# Reshaping a nanobody against Immunity protein 70

The target is Immunity protein 70 from Microbacteriaceae, or possibly one domain of it. The site is a largely helical surface where hydrophobic side chains lie among serines and acidic residues, bordered by loops.

Target sequence: MPSFRVGPISYTVGRADFLGSFFDTITVRLEDGSRGSRYPILASFYTAGELSSATAAIARDELRDVVDALSAFLPTDVVWDADDSTRRPPWGDEIAPSILTLADYHVTADGRRLHEVLDTALDASVRVQRPLRIA

The binder is a 118-residue nanobody that starts as: QVKLEESGGGLVQAGGSLRLSCAASGRTSNTLLMGWFRQTPGKERELVAAIIIIVGRTHYADSVKGRFTISRDNAKSTVYLQMNSLKPEDTAVYYCAAFLDGSSYAYWGPGTQVTVSS

Co-folded model of the target and the binder:
């Protein structure tokens, strides 16, 4: 399933629809349904499946702002599918008590917060000067 | 295809100011970001400042925050770097770059030398 890749380095994510939910949540909750209108670098990364190392630092700024903004929402505000707001996650509606805001709703297959994993991958892209890809 | 041409480099005393310009021509409608990078001999090219075209938001390297300002003139398809309080450590070749939406590729200008004497 999808991972973030920087050259030979791979970061576990999860299912494609899980990753899509994170970006759909940004679009619906922070961008009034218009993808990239507020966070164009992150939107370009998701849509193209890659991001140059030169722009990764700027993507980190956008991600920080996204995390801060999503912290004002409840975990139940997650968007599973931007095209169908009634769609539910396939793994059920149960949310761990330790997840207090929407910013932390998305947890990767190996148990890490998605936004932290993405930030780590973006930092690696900057340090090794290799593109970040969704693979 | 995007063509970038820098101007405004030169020799300046420490504490002085310079303003770099980067004129963009060609197919610029899908430009995601424009920015300035610099390189000294034996070192890798580093990001100095960038502006996200659609939203106008700026980003700066820690080493230049508060001293450098990136700006854009939509009417002229030009991006500027105002460099104030220049230090000898700012000496480098400065490159303008444009990054297009949906690509990891960048277009680069030929570069302009900035030399800050002590």
């Amino acid at each position: 399933m999808p991972s973030f890749r920087v050259g030979p380095i791979s970061y576990t994510v999860g299912r494609a629809d899980f990753l899509g939910s994170f970006f759909d949540t940004i679009t619906v909750r922070l961008e009034d349904g218009s993808r990239g209108s507020r966070y164009p670098i992150l939107a370009s990364f998701y849509t193209a499946g890659e991001l140059s190392s030169a722009t990764a630092a700027i993507a980190r700024d956008e991600l920080r702002d996204v995390v801060d903004a999503l912290s004002a929402f409840l975990p139940t505000d997650v968007v599973w599918d931007a095209d169908d707001s009634t769609r539910r996650p396939p793994w059920g509606d149960e949310i761990a008590p330790s997840i207090l805001t929407l910013a932390d709703y998305h947890v990767t297959a190996d148990g890490r917060r998605l936004h932290e994993v993405l930030d780590t991958a973006l930092d690696a892209s900057v340090r090794v000067q290799r593109p970040l890809r969704i693979a | 295809q995007v063509k970038l041409e820098e101007s405004g480099g030169g020799l300046v005393q420490a504490g002085g100011s310079l303003r770099l310009s980067c004129a963009a021509s060609g197919r610029t409608s899908n430009t995601l970001l424009m920015g300035w990078f610099r390189q000294t001999p034996g070192k890798e090219r580093e990001l100095v400042a960038a502006i996200i075209i659609i939203v106008g938001r700026t980003h700066y390297a820690d080493s230049v925050k508060g001293r450098f300002t990136i700006s854009r003139d939509n009417a002229k398809s030009t991006v500027y770097l105002q460099m104030n309080s220049l230090k000898p450590e700012d000496t480098a070749v400065y490159y303008c770059a444009a990054f297009l939406d949906g690509s990891s590729y960048a277009y680069w200008g030929p570069g302009t030398q900035v030399t800050v004497s002590s």

Numbering runs sequentially along each chain, without an antibody scheme. None of these binders has been made or tested: structures and binding effects alike are predictions. Each variant is built on the best design so far, with replacements in the nanobody's binding loops, CDR1 to CDR3.

## T28->I

The binder's T28 lies in CDR1 and has no lasting contact with the target. If T28->I goes ahead, the starting design is predicted to be roughly matched as a binder.

Isoleucine finds no partner either, probably because the position is too far from the site. The starting design stays.

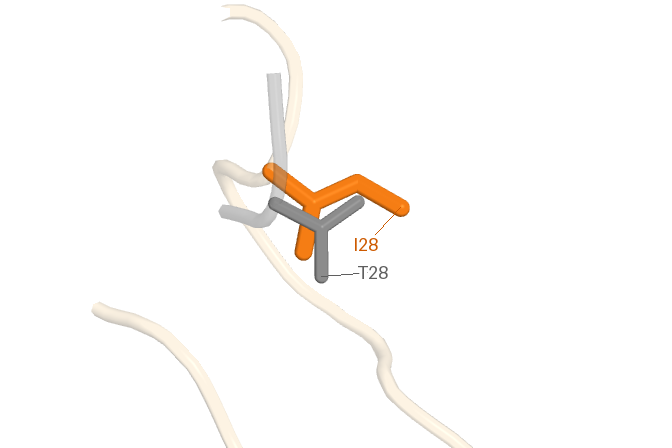
T28->I, with no target residue near enough to draw; close-ups show old side chains in gray, new ones in orange and target residues in blue. Only one of the repeated predictions is pictured each time, with dashes for its possible hydrogen bonds; a bond that most other predictions lack is treated as absent in the text.

## L32->F + I54->L

L32 in CDR1 rests against the target's P40 and I41, and I54 in CDR2 also meets P40. Introduced into the binder, this pair gives a much lower predicted affinity.

F32 keeps the same partners, but the binder's L54 and V55 both lose P40. The bulkier ring may displace CDR2, though the replacements are not separated here. The pair is dropped.

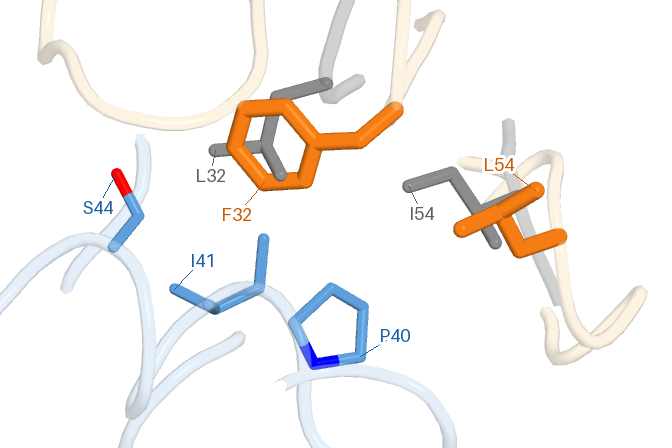
L32->F + I54->L beside the target's P40, I41 and S44.

## I52->V + I54->L

In CDR2, I52 touches the target's P40, I41 and I58, while I54 touches P40. Relative to the best design so far, the pair seems to favor complex formation in the model.

The smaller V52 keeps P40 and I41 but gives up I58, L54 holds P40, and the binder's V55 now reaches the target's R38. The loop may settle more comfortably around the proline. Both replacements are carried forward, and their success points toward F32 as the previous variant's problem.

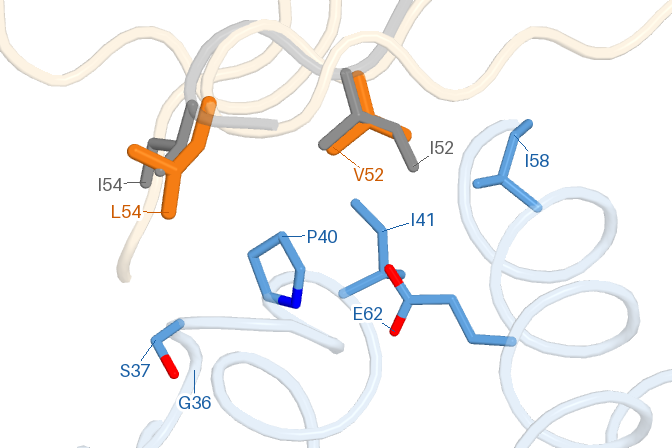
I52->V + I54->L with the target's S37, P40, I41 and I58.

## L32->D + L33->I + S103->R

In CDR1, L32 lies against the target's P40, I41 and S44, and L33 against its T55 and I58. S103 in CDR3 grazes the target's E50. What this trio does, basically, is sharply reduce predicted binding.

I33 keeps its contacts and adds I41, but D32 and R103 only brush the surface, and the binder's D101 loses its hydrogen bond to S44. Putting a carboxylate beside a hydrophobic patch is a plausible cost. None is kept.

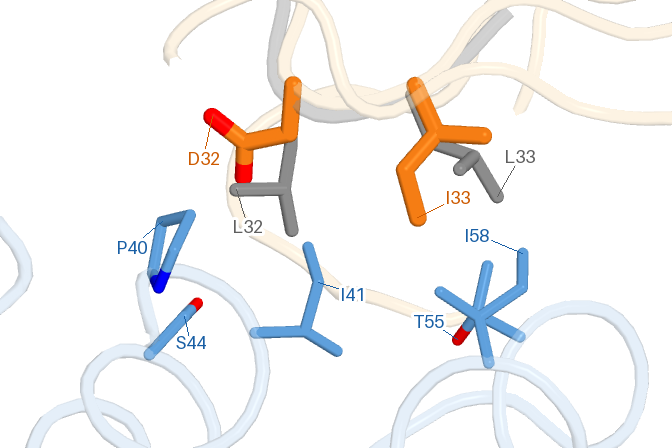
L33->I + L32->D with the target's P40, I41, S44, T55 and I58.

## S103->E + S104->R

Next to S103 in CDR3, S104 hydrogen-bonds to the target's E50 through backbone and side chain, and touches its S52. Assuming the binder acquires both replacements, the complex is expected to be about as stable as before.

E103 has no settled partner. R104 forms a salt bridge with E50 but also approaches the target's positive R133, so gains and losses may cancel. The serines stay.

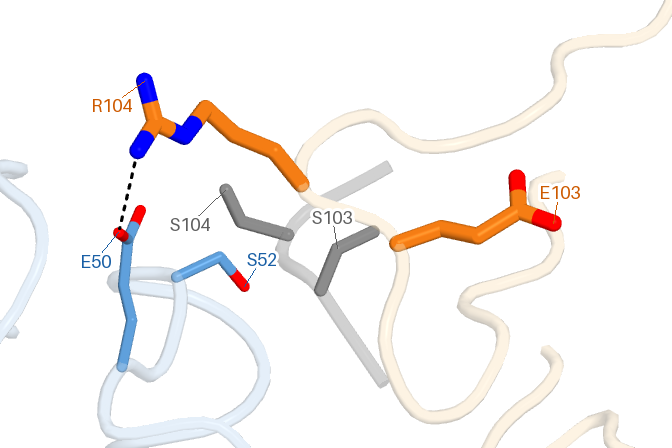
S104->R + S103->E near the target's E50 and S52.

## H59->Y

H59 in CDR2 sits against the target's A57 and I58 and hydrogen-bonds to its D61. If H59->Y goes ahead, the best design so far is predicted to remain the better binder.

Tyrosine preserves the packing but loses the hydrogen bond, probably because its longer side chain puts the donor out of position. Histidine is retained.

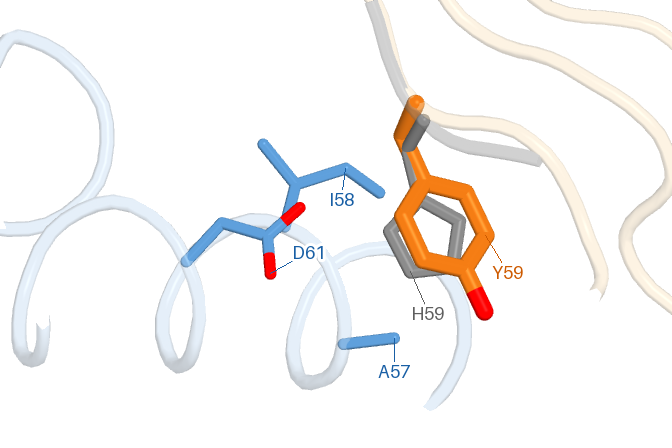
H59->Y beside the target's A57, I58 and D61.

## A50->V + V55->M

In CDR2, A50 contacts the target's I58, and V55 its R38 and P40. Together, these replacements severely compromise the computed affinity.

V50 only skims I58, M55 loses R38, and the binder's L32 and L54 come off P40. Contacts appear elsewhere, including with the target's Q129, which suggests that the extra bulk shifts the binder into a poorer fit. Neither is adopted.

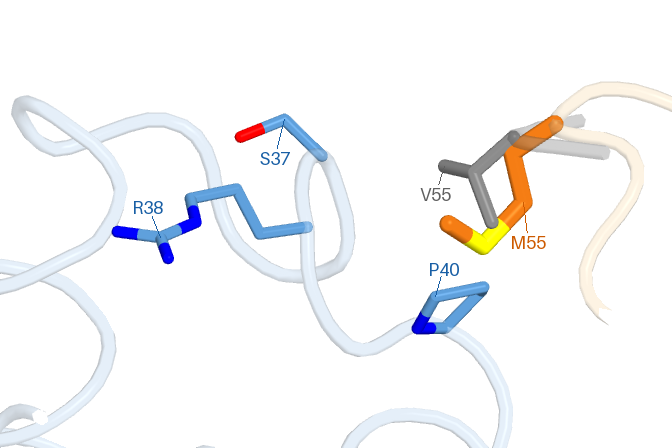
V55->M with the target's S37, R38 and P40.

## F99->N

F99 in CDR3 covers the target's A54 and T55. Relative to the best design so far, F99->N seems to strongly disfavor the modelled complex.

Asparagine hydrogen-bonds to the target's T55, and CDR3 gains backbone hydrogen bonds to its S44 and S52. However, A54 loses both the ring and the binder's framework residue F37. The polar gains apparently cannot repay the lost hydrophobic cover, and the variant is set aside.

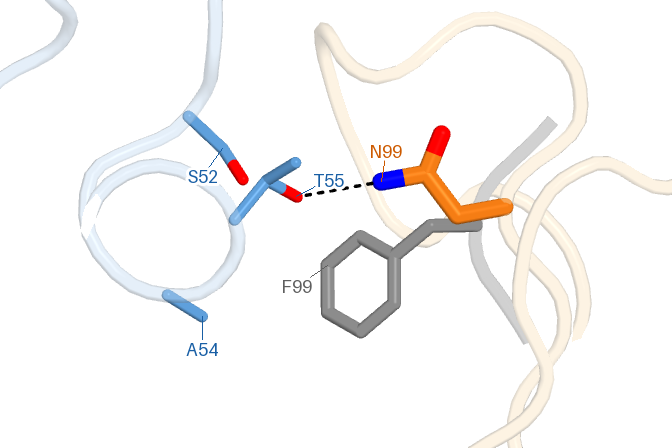
F99->N with the target's S52, A54 and T55.

## V55->T

The binder's V55 leans on the target's R38 and P40 from CDR2. What V55->T does, in essence, is boost predicted binding.

Threonine keeps both partners, and the neighboring L54 gains the target's S37. With valine's branched shape but a hydroxyl in place of a methyl, threonine probably suits this polar edge of the site better. It is carried forward.

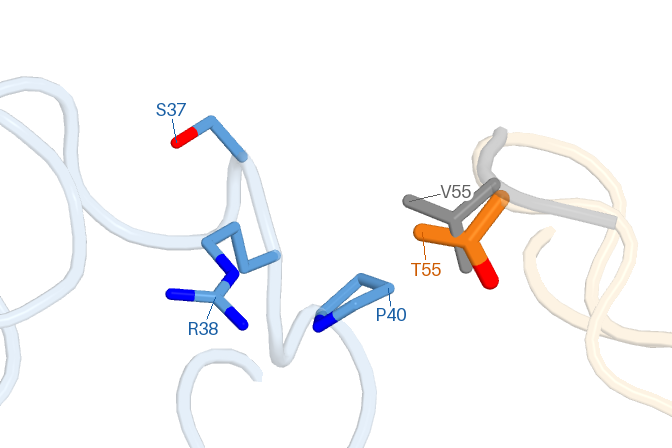
V55->T beside the target's S37, R38 and P40.

## F99->L + D101->N + S104->N

In CDR3, F99 touches the target's S52, A54 and T55, while D101 hydrogen-bonds to its S44 and S104 to its E50. Assuming the binder acquires all three replacements, the complex is predicted to be far less stable.

L99 reaches only the target's T55, N101 scarcely meets S44, and N104 bonds to the backbone of E50 but leaves S52. Several small losses may add up, and the set is discarded.

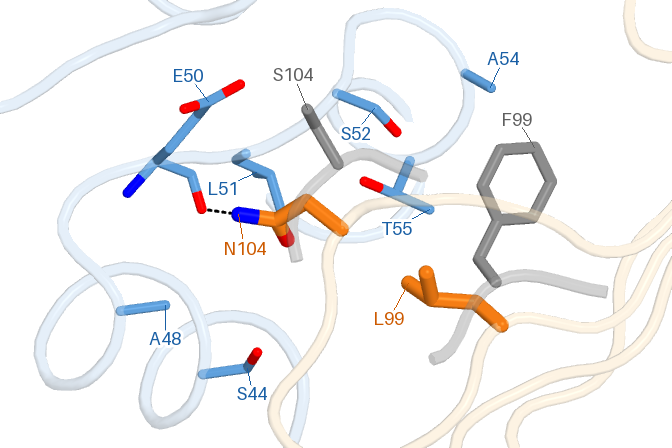
S104->N + F99->L with the target's E50, S52, A54 and T55.

## L32->Y + G102->I + S104->G

L32 in CDR1 contacts the target's P40 and I41. In CDR3, the backbone of G102 hydrogen-bonds to the target's S44, and S104 engages its E50. If these replacements go ahead, the best design so far is expected to be the better binder by a wide margin.

The variant cannot be placed reliably on the target, so contacts offer no explanation. Replacing glycine with a branched side chain could strain CDR3, but that is conjecture. Nothing is kept.

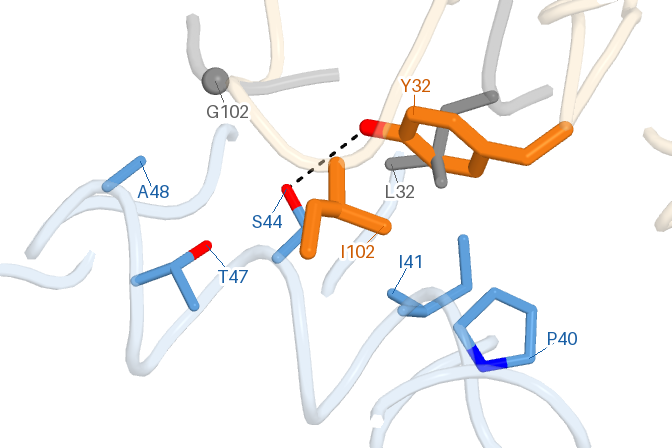
L32->Y + G102->I with the target's P40, I41, S44 and A48.

## H59->Y, after V55->T

With threonine now nearby in CDR2, H59 still touches the target's A57 and I58 and bonds to its D61. Introduced into this binder, H59->Y gives a greatly weakened predicted affinity.

Y59 lies against I58 and D61 without the hydrogen bond, and CDR2 loses the target's S37 and R38. Both tyrosine variants suggest that histidine's bond to D61 matters, and H59 stays.

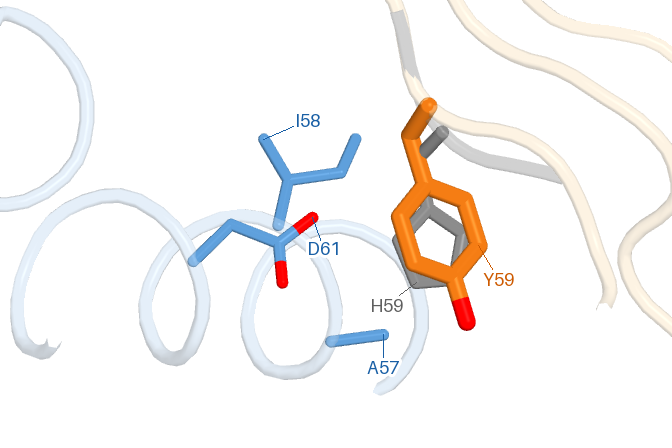
H59->Y with the target's A57, I58 and D61.

## S104->D

S104 in CDR3 hydrogen-bonds to the target's E50 and nestles against E50 and S52. Relative to the best design so far, S104->D seems to leave modelled complex formation essentially unaffected.

Aspartate still touches E50, but loses the hydrogen bonds and brings like charges together. The contacts do not explain why this costs so little. Serine remains.

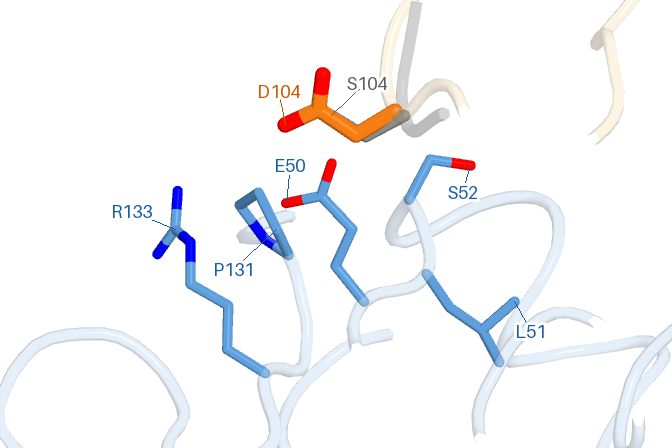
S104->D near the target's E50, S52 and R133.

## F99->N, after V55->T

In the current CDR3, F99 spans the target's S52, A54 and T55. What F99->N does here is cut predicted binding steeply.

The hydrogen bond to the target's T55 returns, and the binder's F37 and A50 again lose the target's A54 and I58, respectively. Uncovered hydrophobic surface is once more the likely cost, and the design is unchanged.

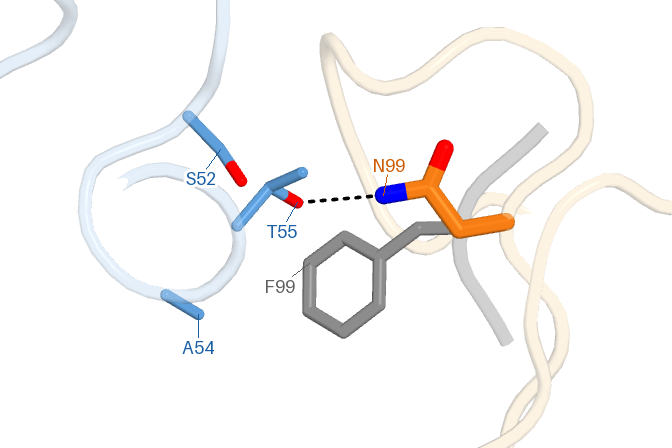
F99->N beside the target's S52, A54 and T55.

## R57->K + T58->W + F99->Y

In CDR2, R57 touches the target's E62 and forms a salt bridge with its D65, while T58 grazes its D61. F99 in CDR3 covers the target's S52, A54 and T55. With all three replacements, the complex is expected to be much less stable.

K57 keeps the salt bridge but sits near the target's positive R38, W58 finds no stable contact, and Y99 retains only the target's T55. Repulsion and the lost A54 contact could both contribute. All three are dropped.

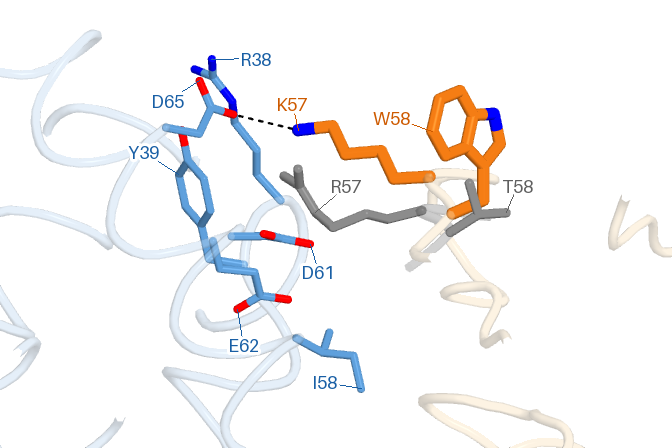
R57->K + T58->W with the target's R38, D61, E62 and D65.

## F99->N + S103->V + Y105->F

Within CDR3, F99 covers the target's S52, A54 and T55, S103 brushes its A48 and E50, and Y105 has no lasting contact. If this trio goes ahead, the best design so far is predicted to be outperformed.

N99 hydrogen-bonds to the target's T55, and F105 now covers A54. V103 rests on E50, while its backbone hydrogen-bonds to the target's S52 and T55. In CDR1, L32 leaves the target's P40 and I41, and L33 picks up I41.

Since F99->N alone fares so badly, its companions evidently change the setting. CDR3 probably rearranges so that F105 takes over the old ring's job, although no variant separates V103 from F105. All three are carried forward.

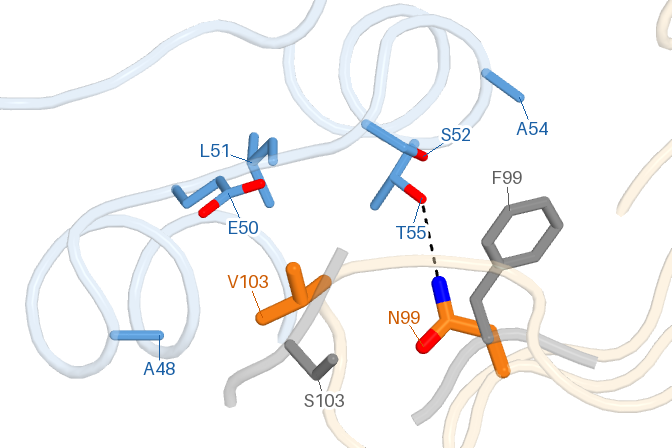
S103->V + F99->N with the target's E50, S52, A54 and T55.

## L33->F + G102->D

L33 in CDR1 now touches the target's I41 and I58, and G102 in CDR3 lightly meets its I41, S44, L51 and T55. Introduced into the binder, the pair gives a far poorer computed affinity.

F33 trades I41 for the target's A54 and T55, D102 has no steady partner, and the binder's V103 loses its backbone pairing with the target's S52. Either larger side chain might push CDR3 out of place. Neither is kept.

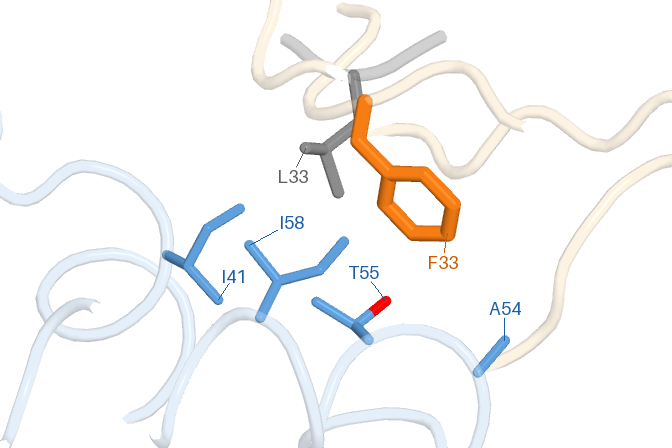
L33->F with the target's I41, A54, T55 and I58.

## The final design

The best design overall carries I52->V + I54->L + V55->T + F99->N + S103->V + Y105->F, and is predicted to bind far better than the start, with a confidently modelled interface.

Final sequence: QVKLEESGGGLVQAGGSLRLSCAASGRTSNTLLMGWFRQTPGKERELVAAIVILTGRTHYADSVKGRFTISRDNAKSTVYLQMNSLKPEDTAVYYCAANLDGVSFAYWGPGTQVTVSS

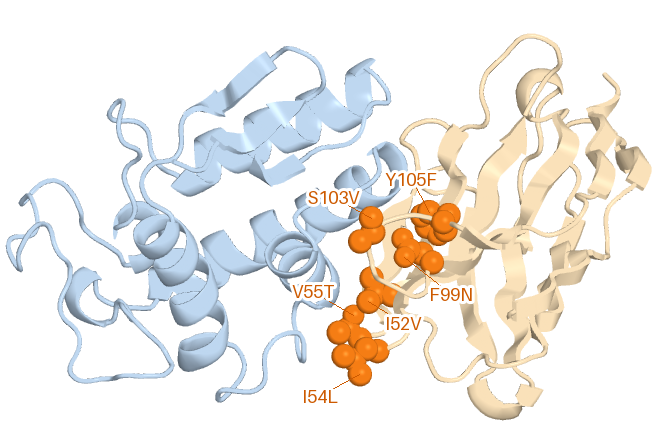
The final complex, with the target in pale blue, the binder in pale orange and side chains that differ from the start as orange spheres.

## What this target wants

The predictions favor modestly sized hydrophobic side chains over the target's P40, I41 and I58, supplied by the binder's L33, A50 and V52. Beside them, the binder's L54 and small, polar T55 meet the target's S37 and R38.

They also favor aromatic cover for the target's A54, from the binder's F37 and a phenylalanine at 99 or 105. Asparagine at 99 is favored only alongside V103 and F105, where the CDR3 backbone pairs with the target's S52. Along the acidic helix, the preferred design uses H59 to hydrogen-bond with the target's D61 and R57 to form a salt bridge with its D65.

The predictions argue against tyrosine at binder position 59 and against leaving the target's A54 uncovered. More tentatively, since these replacements come in groups, they disfavor extra bulk at binder positions 32, 33, 50, 55 and 102, and a negative charge at 32 or 102. A charge of either sign at 104, facing the target's E50, brings no predicted gain.